Target, a DUF5615 family PIN-like protein from Rhodothermales: MRLLVDQNVPRAVVTALREDGHDVTWAQTSHPGDPDDVLLEAAQTDDRVVITFDTDFGTLAFEEGHPASSGIILFRLTLTSPSRVAEIVRDALRSRDDWEGQFSVVDDHQIRMRPLPGT

Starting nanobody, numbered sequentially: EVQLVESGGGLVEAGGSLRLSCVASGLTSSNYAMAWFRQVPGQEREFVSHIGWNPFGPYYADSVKGRFTISRDNAKNAMYLQMNELKPDDTAVYYCAAIEPIEDDFLDPKYETFWGQGTQVTVSS

Modelled complex:
Amino acid sequence: MRLLVDQNVPRAVVTALREDGHDVTWAQTSHPGDPDDVLLEAAQTDDRVVITFDTDFGTLAFEEGHPASSGIILFRLTLTSPSRVAEIVRDALRSRDDWEGQFSVVDDHQIRMRPLPGT
Amino acid sequence: EVQLVESGGGLVEAGGSLRLSCVASGLTSSNYAMAWFRQVPGQEREFVSHIGWNPFGPYYADSVKGRFTISRDNAKNAMYLQMNELKPDDTAVYYCAAIEPIEDDFLDPKYETFWGQGTQVTVSS
């Protein structure tokens, strides 16, 4: 997949996704210090699904009306070690292919999805 | 009222096997997760294994990976933990947990955790 990974996502996740053949732009290296709305706009422009641990992207998409039709995946993981975070993110992306156009919330227990505006 | 009924604990020799069972009742959602935790007196409760409603997993603590297998039977609201190659370090009270969603906050899901009474597993050397 074509992905934009938020700066707060661990390097181990970025490494794992690249090993699986994903085209990953990492905000830590490509967009240092950029706010979330700039990252979301960049992802839209480059047709990338956003990977994030930050609920602020939900506020941007649903409350503030920022365009987000490329897709957003929010991970909310509390029952797992840092090494397992990378495994879970990798497994989640392999489990389905309908991430585009969705705001998805992946937590320890389930996947929840909601269509983004304009999709 | 949510109730979790655990069974299958006992005394076993090192290298042996046990199968734990947990049957849940009174849950209001079909979308719930189940887990096993264990506790040695004087220590914090330790995660063992988890099985959710997602299409991936289950998950295991590193200390049990490859030896323990979690499974569930949704028709019976039951969860099982197959414990193989048991070691003295596996000796603990094993707790069943059910994790049920309580509010529909899409961005920040909330859960309530229900606990069983625990079942003792003792592995002799």

All structures and binding outcomes here are computed predictions, not measurements.

## Candidate 1

Problem: The binder's edits are Asn54 to Val, Phe56 to Arg and Pro101 to Phe. Asn54 touches target Gln110, Phe56 lies against target Ile88, Asp91, Ala92, Val106 and Ile111, and Pro101 has no stable partner. Is this candidate predicted to outperform the starting design?

Solution: No, it underperforms, and the start remains the incumbent. Val54 reaches target His109 and Phe101 target Arg112, but Arg56 keeps only Asp91. Lost hydrophobic packing may contribute.

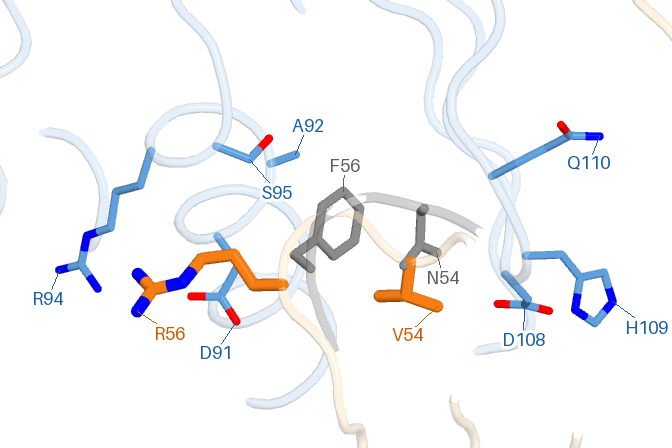
Phe56 to Arg and Asn54 to Val (old gray, new orange) near target Asp91 and His109 (blue). Throughout, dashed lines are the polar contacts of just the one model drawn; a bond that most other predictions lack is treated as absent in the text.

## Candidate 2

Problem: Binder Ile99 touches target His109. Does Ile99 to Val improve predicted recognition?

Solution: Yes, recognition improves, making this the incumbent. Val99 meets target Leu79 and Asp108, while binder Ala33, Ala35 and Phe47 gain contacts. The shorter side chain probably lets the nanobody settle differently.

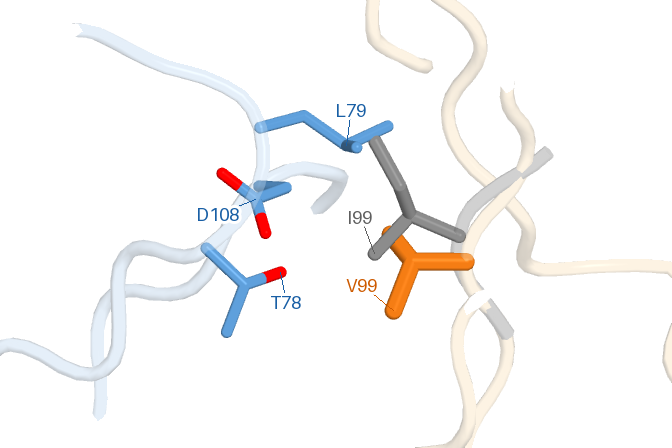
Ile99 to Val near target Leu79 and Asp108, with the old binder overlaid on the new pose.

## Candidate 3

Problem: Binder Pro101 grazes target His109. Would Pro101 to Leu help or hurt the modelled interaction?

Solution: Neither, really, so the incumbent stays. Leucine only skims target His109, Gln110 and Arg112, suggesting a peripheral position.

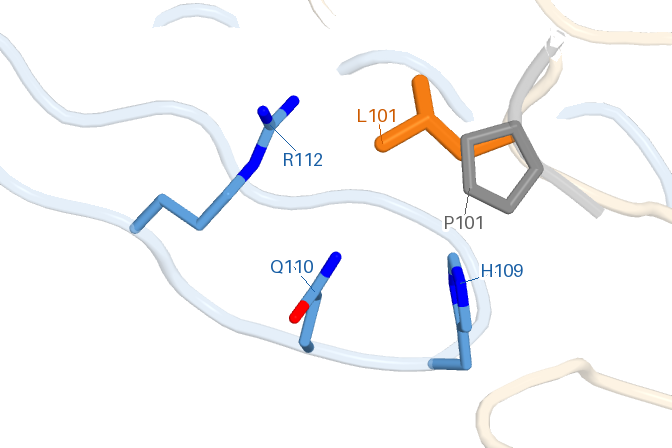
Pro101 to Leu near target His109, Gln110 and Arg112.

## Candidate 4

Problem: Binder Tyr111 rests against target Arg76 and hydrogen-bonds to target Asp107. Does Tyr111 to Phe weaken or strengthen predicted binding?

Solution: It weakens it. Phenylalanine still touches Asp107 but loses the hydrogen bond and the Arg76 contact, so the hydroxyl appears to matter.

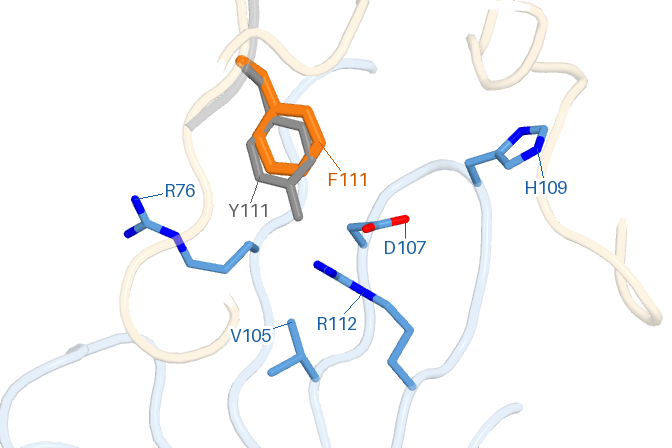
Tyr111 to Phe near target Arg76 and Asp107.

## Candidate 5

Problem: The binder's CDR3 loop takes Phe106 to Ile, Leu107 to Ile and Asp108 to His. Phe106 covers target strand residues Phe103, Val105 and Arg112 through Arg114. Leu107 touches target Gly58, Phe62 and Phe103, and Asp108 brushes target Thr55 and Arg76. Is this candidate expected to outperform the incumbent?

Solution: Yes, and all three edits carry forward. Ile106 keeps the strand contacts, Ile107 releases Phe103, and His108 hydrogen-bonds to target Thr59 and Glu63. Histidine plausibly suits that acidic neighbor better than aspartate, though no edit can be credited alone.

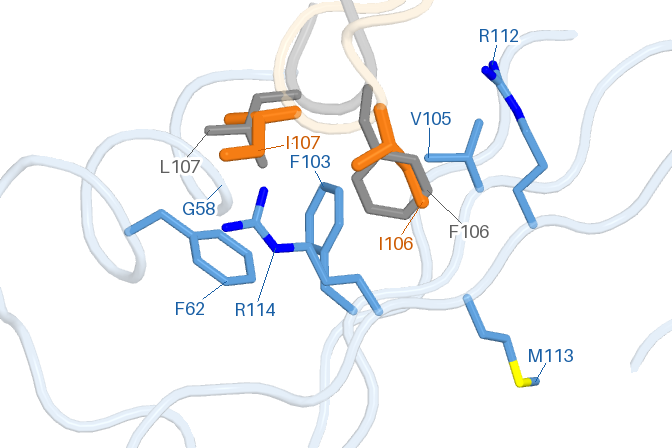
Phe106 to Ile and Leu107 to Ile near target Phe62, Phe103 and Arg112.

## Candidate 6

Problem: Binder Gly52 skims target Asp108 and His109, and binder Ile106 covers the strands. Binder Tyr59 touches target Glu87 and Ile88 and hydrogen-bonds to target Asp91. Do Gly52 to Gln, Tyr59 to Ser and Ile106 to Val improve computed recognition?

Solution: No, recognition worsens. Gln52 adds little, Ser59 bonds to target Arg84 instead, and Val106 keeps only target Phe103 and Arg112. Losing the tyrosine's contacts and binder Asp62's salt bridge to Arg84 may both contribute.

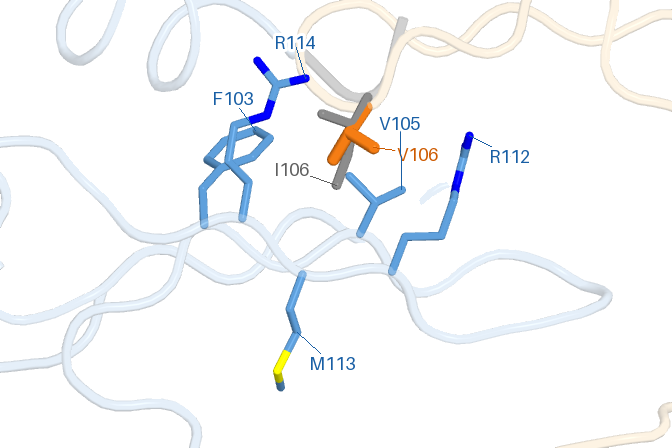
Ile106 to Val near target Phe103, Val105 and Arg112.

## Candidate 7

Problem: Binder Ile107 sits against target helix residues Gly58 and Phe62. Would Ile107 to Phe help or hurt the predicted interaction?

Solution: It hurts. The ring keeps Phe62 but trades Gly58 for target Phe103 and Arg114. Compact isoleucine probably fits the helix surface better.

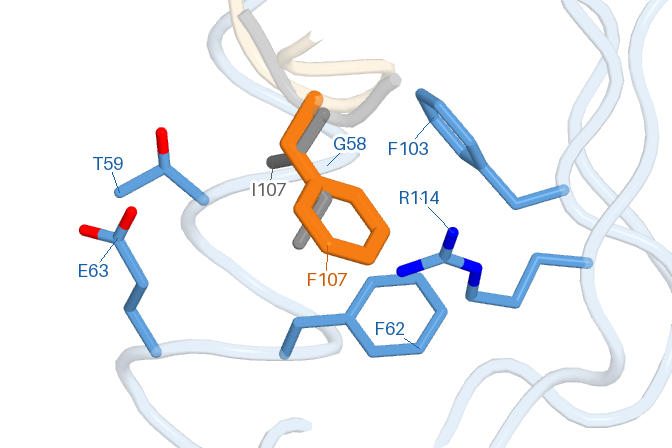
Ile107 to Phe near target Gly58, Phe62 and Phe103.

## Candidate 8

Problem: In the binder, Ala33 touches target Asp108 and His109, and Phe56 touches target Asp91, Ser95 and Ile111. Pro109 meets target Leu74 and Val105, with a backbone hydrogen bond to target Arg76. Do Ala33 to Leu, Phe56 to Asn and Pro109 to Asp weaken or strengthen modelled binding?

Solution: They weaken it greatly. No reliable complex emerges, so contacts cannot explain the loss.

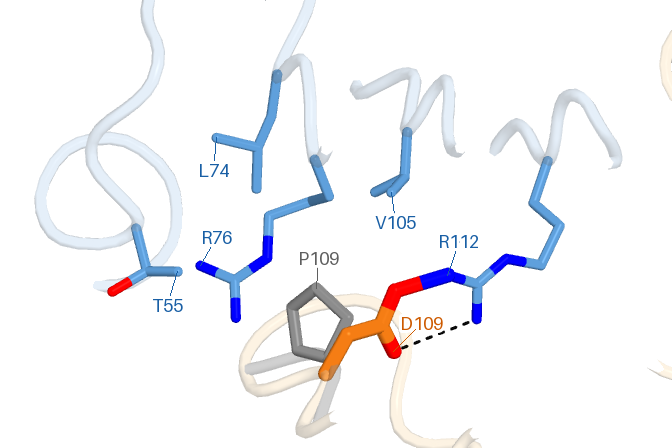
Pro109 to Asp with target Leu74, Arg76 and Val105.

## Candidate 9

Problem: The binder takes Ala33 to Asp, Trp53 to Phe and Tyr111 to Lys. Ala33 adjoins target Asp108 and His109, Trp53 touches target Ile88, Ala92, Val106 and His109, and Tyr111 hydrogen-bonds to target Asp107 and Arg112. Is this candidate predicted to outperform the incumbent?

Solution: No, it falls far behind. Its placement is uncertain, though putting an acid beside Asp108 and removing the tyrosine are plausible costs.

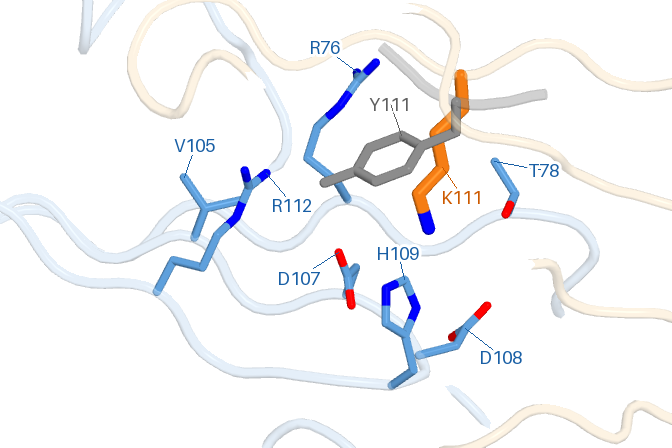
Tyr111 to Lys with target Arg76, Asp107 and Arg112.

## Candidate 10

Problem: Binder Gly52 grazes target Asp108 and His109, while binder Ile106 spans the target's strands. Do Gly52 to Asp and Ile106 to Pro improve predicted recognition?

Solution: No, it is essentially unaffected, and the incumbent stays. Asp52 finds no lasting partner, Pro106 keeps only target Arg114, and binder His108 loses its bond to target Glu63. The contacts do not explain why this is tolerated.

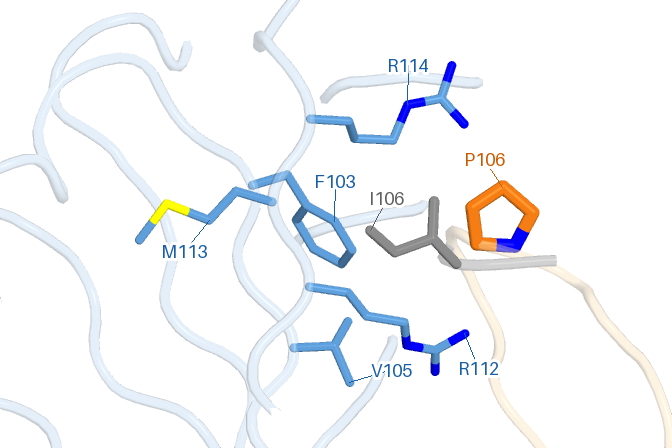
Ile106 to Pro near target Phe103, Arg112 and Arg114.

## Candidate 11

Problem: Binder Ile107 touches target Gly58 and Phe62, and binder Tyr111 bonds to target Asp107 and Arg112. Would Ile107 to Leu with Tyr111 to Phe help or hurt the computed interaction?

Solution: They hurt it badly. Leu107 exchanges Gly58 for target Phe103, and Phe111 makes neither hydrogen bond. The missing hydroxyl likely costs again, perhaps compounded by a poorer fit on the helix.

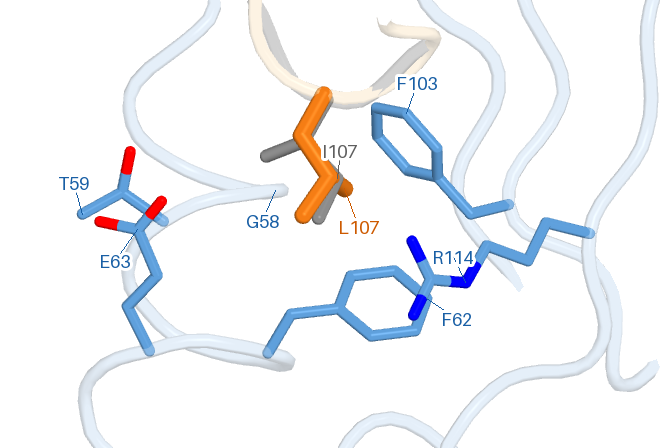
Ile107 to Leu near target Gly58, Phe62 and Phe103.

## Candidate 12

Problem: Binder Phe56 meets target Asp91, Ser95 and Ile111, and binder Tyr59 meets target Glu87, Ile88 and Asp91. Do Phe56 to Trp and Tyr59 to Val weaken or strengthen predicted binding?

Solution: They weaken it. Trp56 lies against target Ala92, Val106 and Ile111, while Val59 merely brushes target Arg84. Valine seems too short to replace tyrosine, although tryptophan may share the cost.

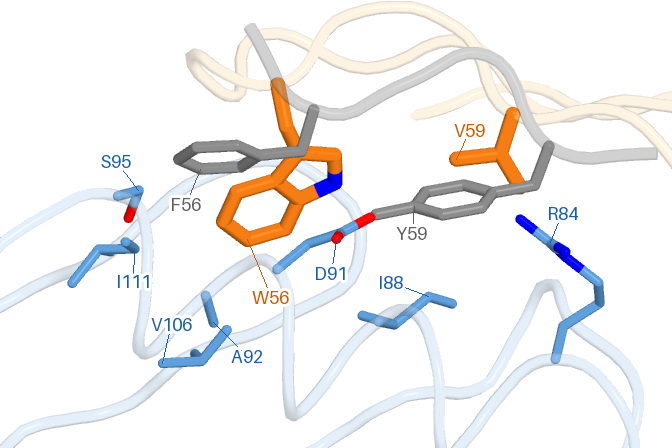
Phe56 to Trp and Tyr59 to Val near target Arg84, Asp91 and Ile111.

## Candidate 13

Problem: Binder Phe56 still touches target Asp91, Ser95 and Ile111. Is the Phe56 to Tyr candidate expected to outperform the incumbent?

Solution: No, they perform alike, and phenylalanine stays. Tyrosine swaps Ile111 for target Arg94, apparently an even trade.

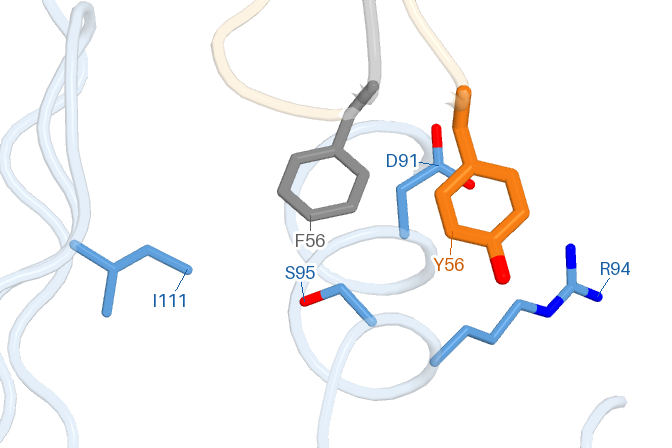
Phe56 to Tyr near target Asp91, Arg94 and Ser95.

## Candidate 14

Problem: Binder Tyr59 touches target Glu87 and Ile88 and bonds to target Asp91, while binder Ile107 rests on target Gly58 and Phe62. Do Tyr59 to Phe and Ile107 to His improve modelled recognition?

Solution: No, recognition worsens sharply. Phe59 retains only Ile88. His107 leaves Gly58, touches target Phe103 and hydrogen-bonds to target Arg114. That new bond apparently cannot offset the combined losses.

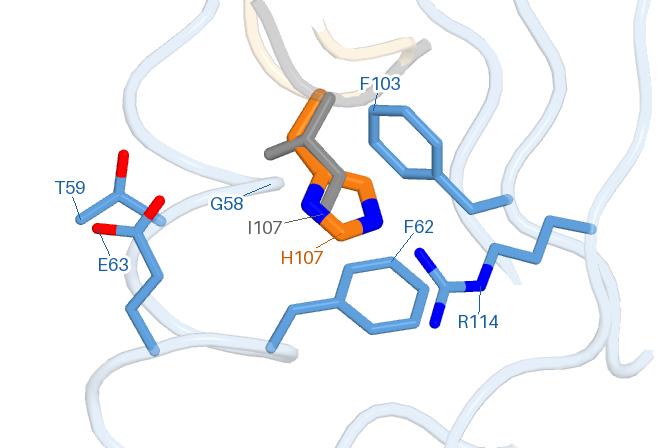
Ile107 to His near target Phe62, Phe103 and Arg114.

## Candidate 15

Problem: In the binder, Ala33 adjoins target Asp108 and His109, Ala35 touches target Leu79, and Pro109 meets target Leu74, Arg76 and Val105. Would Ala33 to Met, Ala35 to Leu and Pro109 to Leu help or hurt the predicted interaction?

Solution: They hurt it severely. There is no trustworthy arrangement to inspect, so crowding by the larger side chains is only a guess.

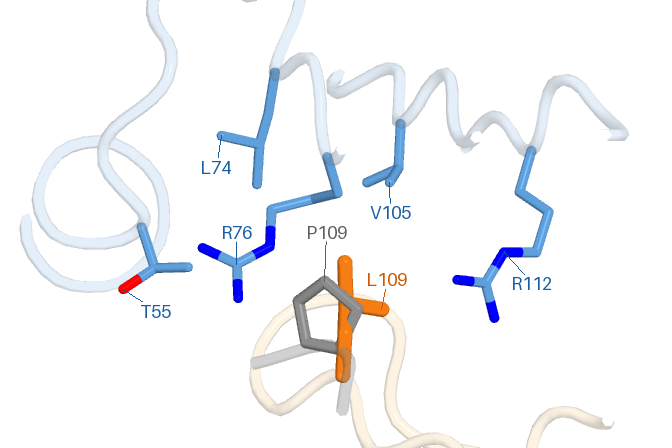
Pro109 to Leu with target Leu74, Arg76 and Val105.

## Candidate 16

Problem: In the binder's CDR2 loop, Trp53 touches target Ile88, Ala92, Val106 and His109, and Phe56 touches target Asp91, Ser95 and Ile111. Do Trp53 to Phe and Phe56 to Ile weaken or strengthen computed binding?

Solution: They strengthen it, and both join the incumbent. Phe53 lies against target Val106, His109, Gln110 and Ile111, while Ile56 takes target Asp91, Ala92 and Ser95. The smaller hydrophobic pair may share this surface more comfortably, though their separate effects are unknown.

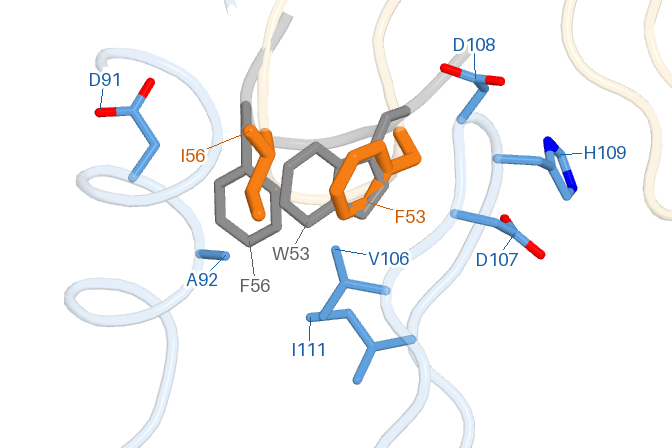
Trp53 to Phe and Phe56 to Ile near target Ala92, Val106 and Ile111.

## Candidate 17

Problem: The backbone of binder Tyr32, in CDR1, hydrogen-bonds to target His109. Is the Tyr32 to Glu candidate predicted to outperform the incumbent?

Solution: No, it underperforms. Glu32 hardly reaches His109, and binder Asn31 loses its contacts with target His109 and Gln110. Tyrosine may help hold the loop in position.

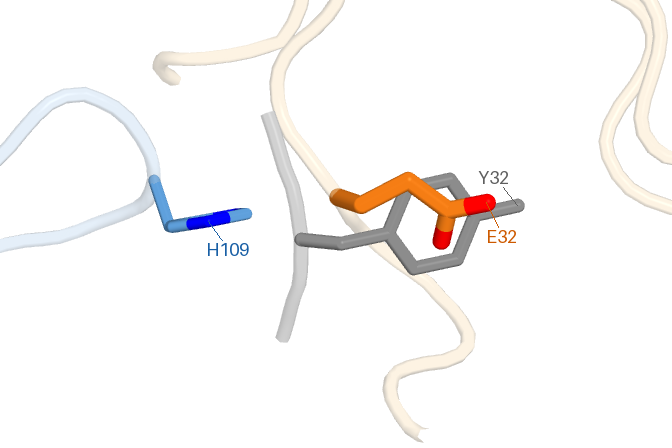
Tyr32 to Glu near target His109.

## What the predictions favor

Candidate 16 is the best design, with predicted binding far better than the start. It carries Trp53 to Phe, Phe56 to Ile, Ile99 to Val, Phe106 to Ile, Leu107 to Ile and Asp108 to His.

Final sequence: EVQLVESGGGLVEAGGSLRLSCVASGLTSSNYAMAWFRQVPGQEREFVSHIGFNPIGPYYADSVKGRFTISRDNAKNAMYLQMNELKPDDTAVYYCAAVEPIEDDIIHPKYETFWGQGTQVTVSS

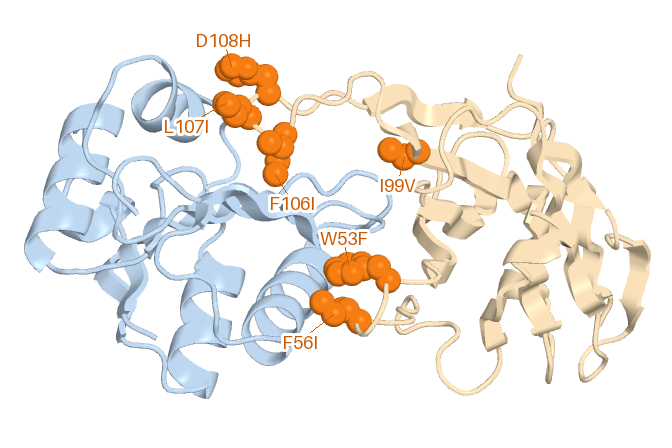
The final complex, with target pale blue, binder pale orange and changed side chains as orange spheres.

The predictions favor modestly sized hydrophobic binder residues: Val99 against target Leu79, Ile107 against target Gly58 and Phe62, and Phe53 with Ile56 across target Ala92, Val106 and Ile111. They also favor hydrogen-bond donors facing the target's acids, with binder Tyr111 at Asp107, Tyr59 at Asp91 and His108 at Glu63. Single edits support Val99, Ile107, Tyr111 and Tyr32, whose backbone engages target His109. The other preferences rest on combinations.

Binder positions 101 and 106 appear more forgiving. Avoid removing the hydroxyls at binder positions 59 and 111, placing a ring at 107, or putting glutamate at 32. More tentatively, keep binder Ala33 and Ala35 small, retain Pro109, and avoid strongly polar side chains at 56.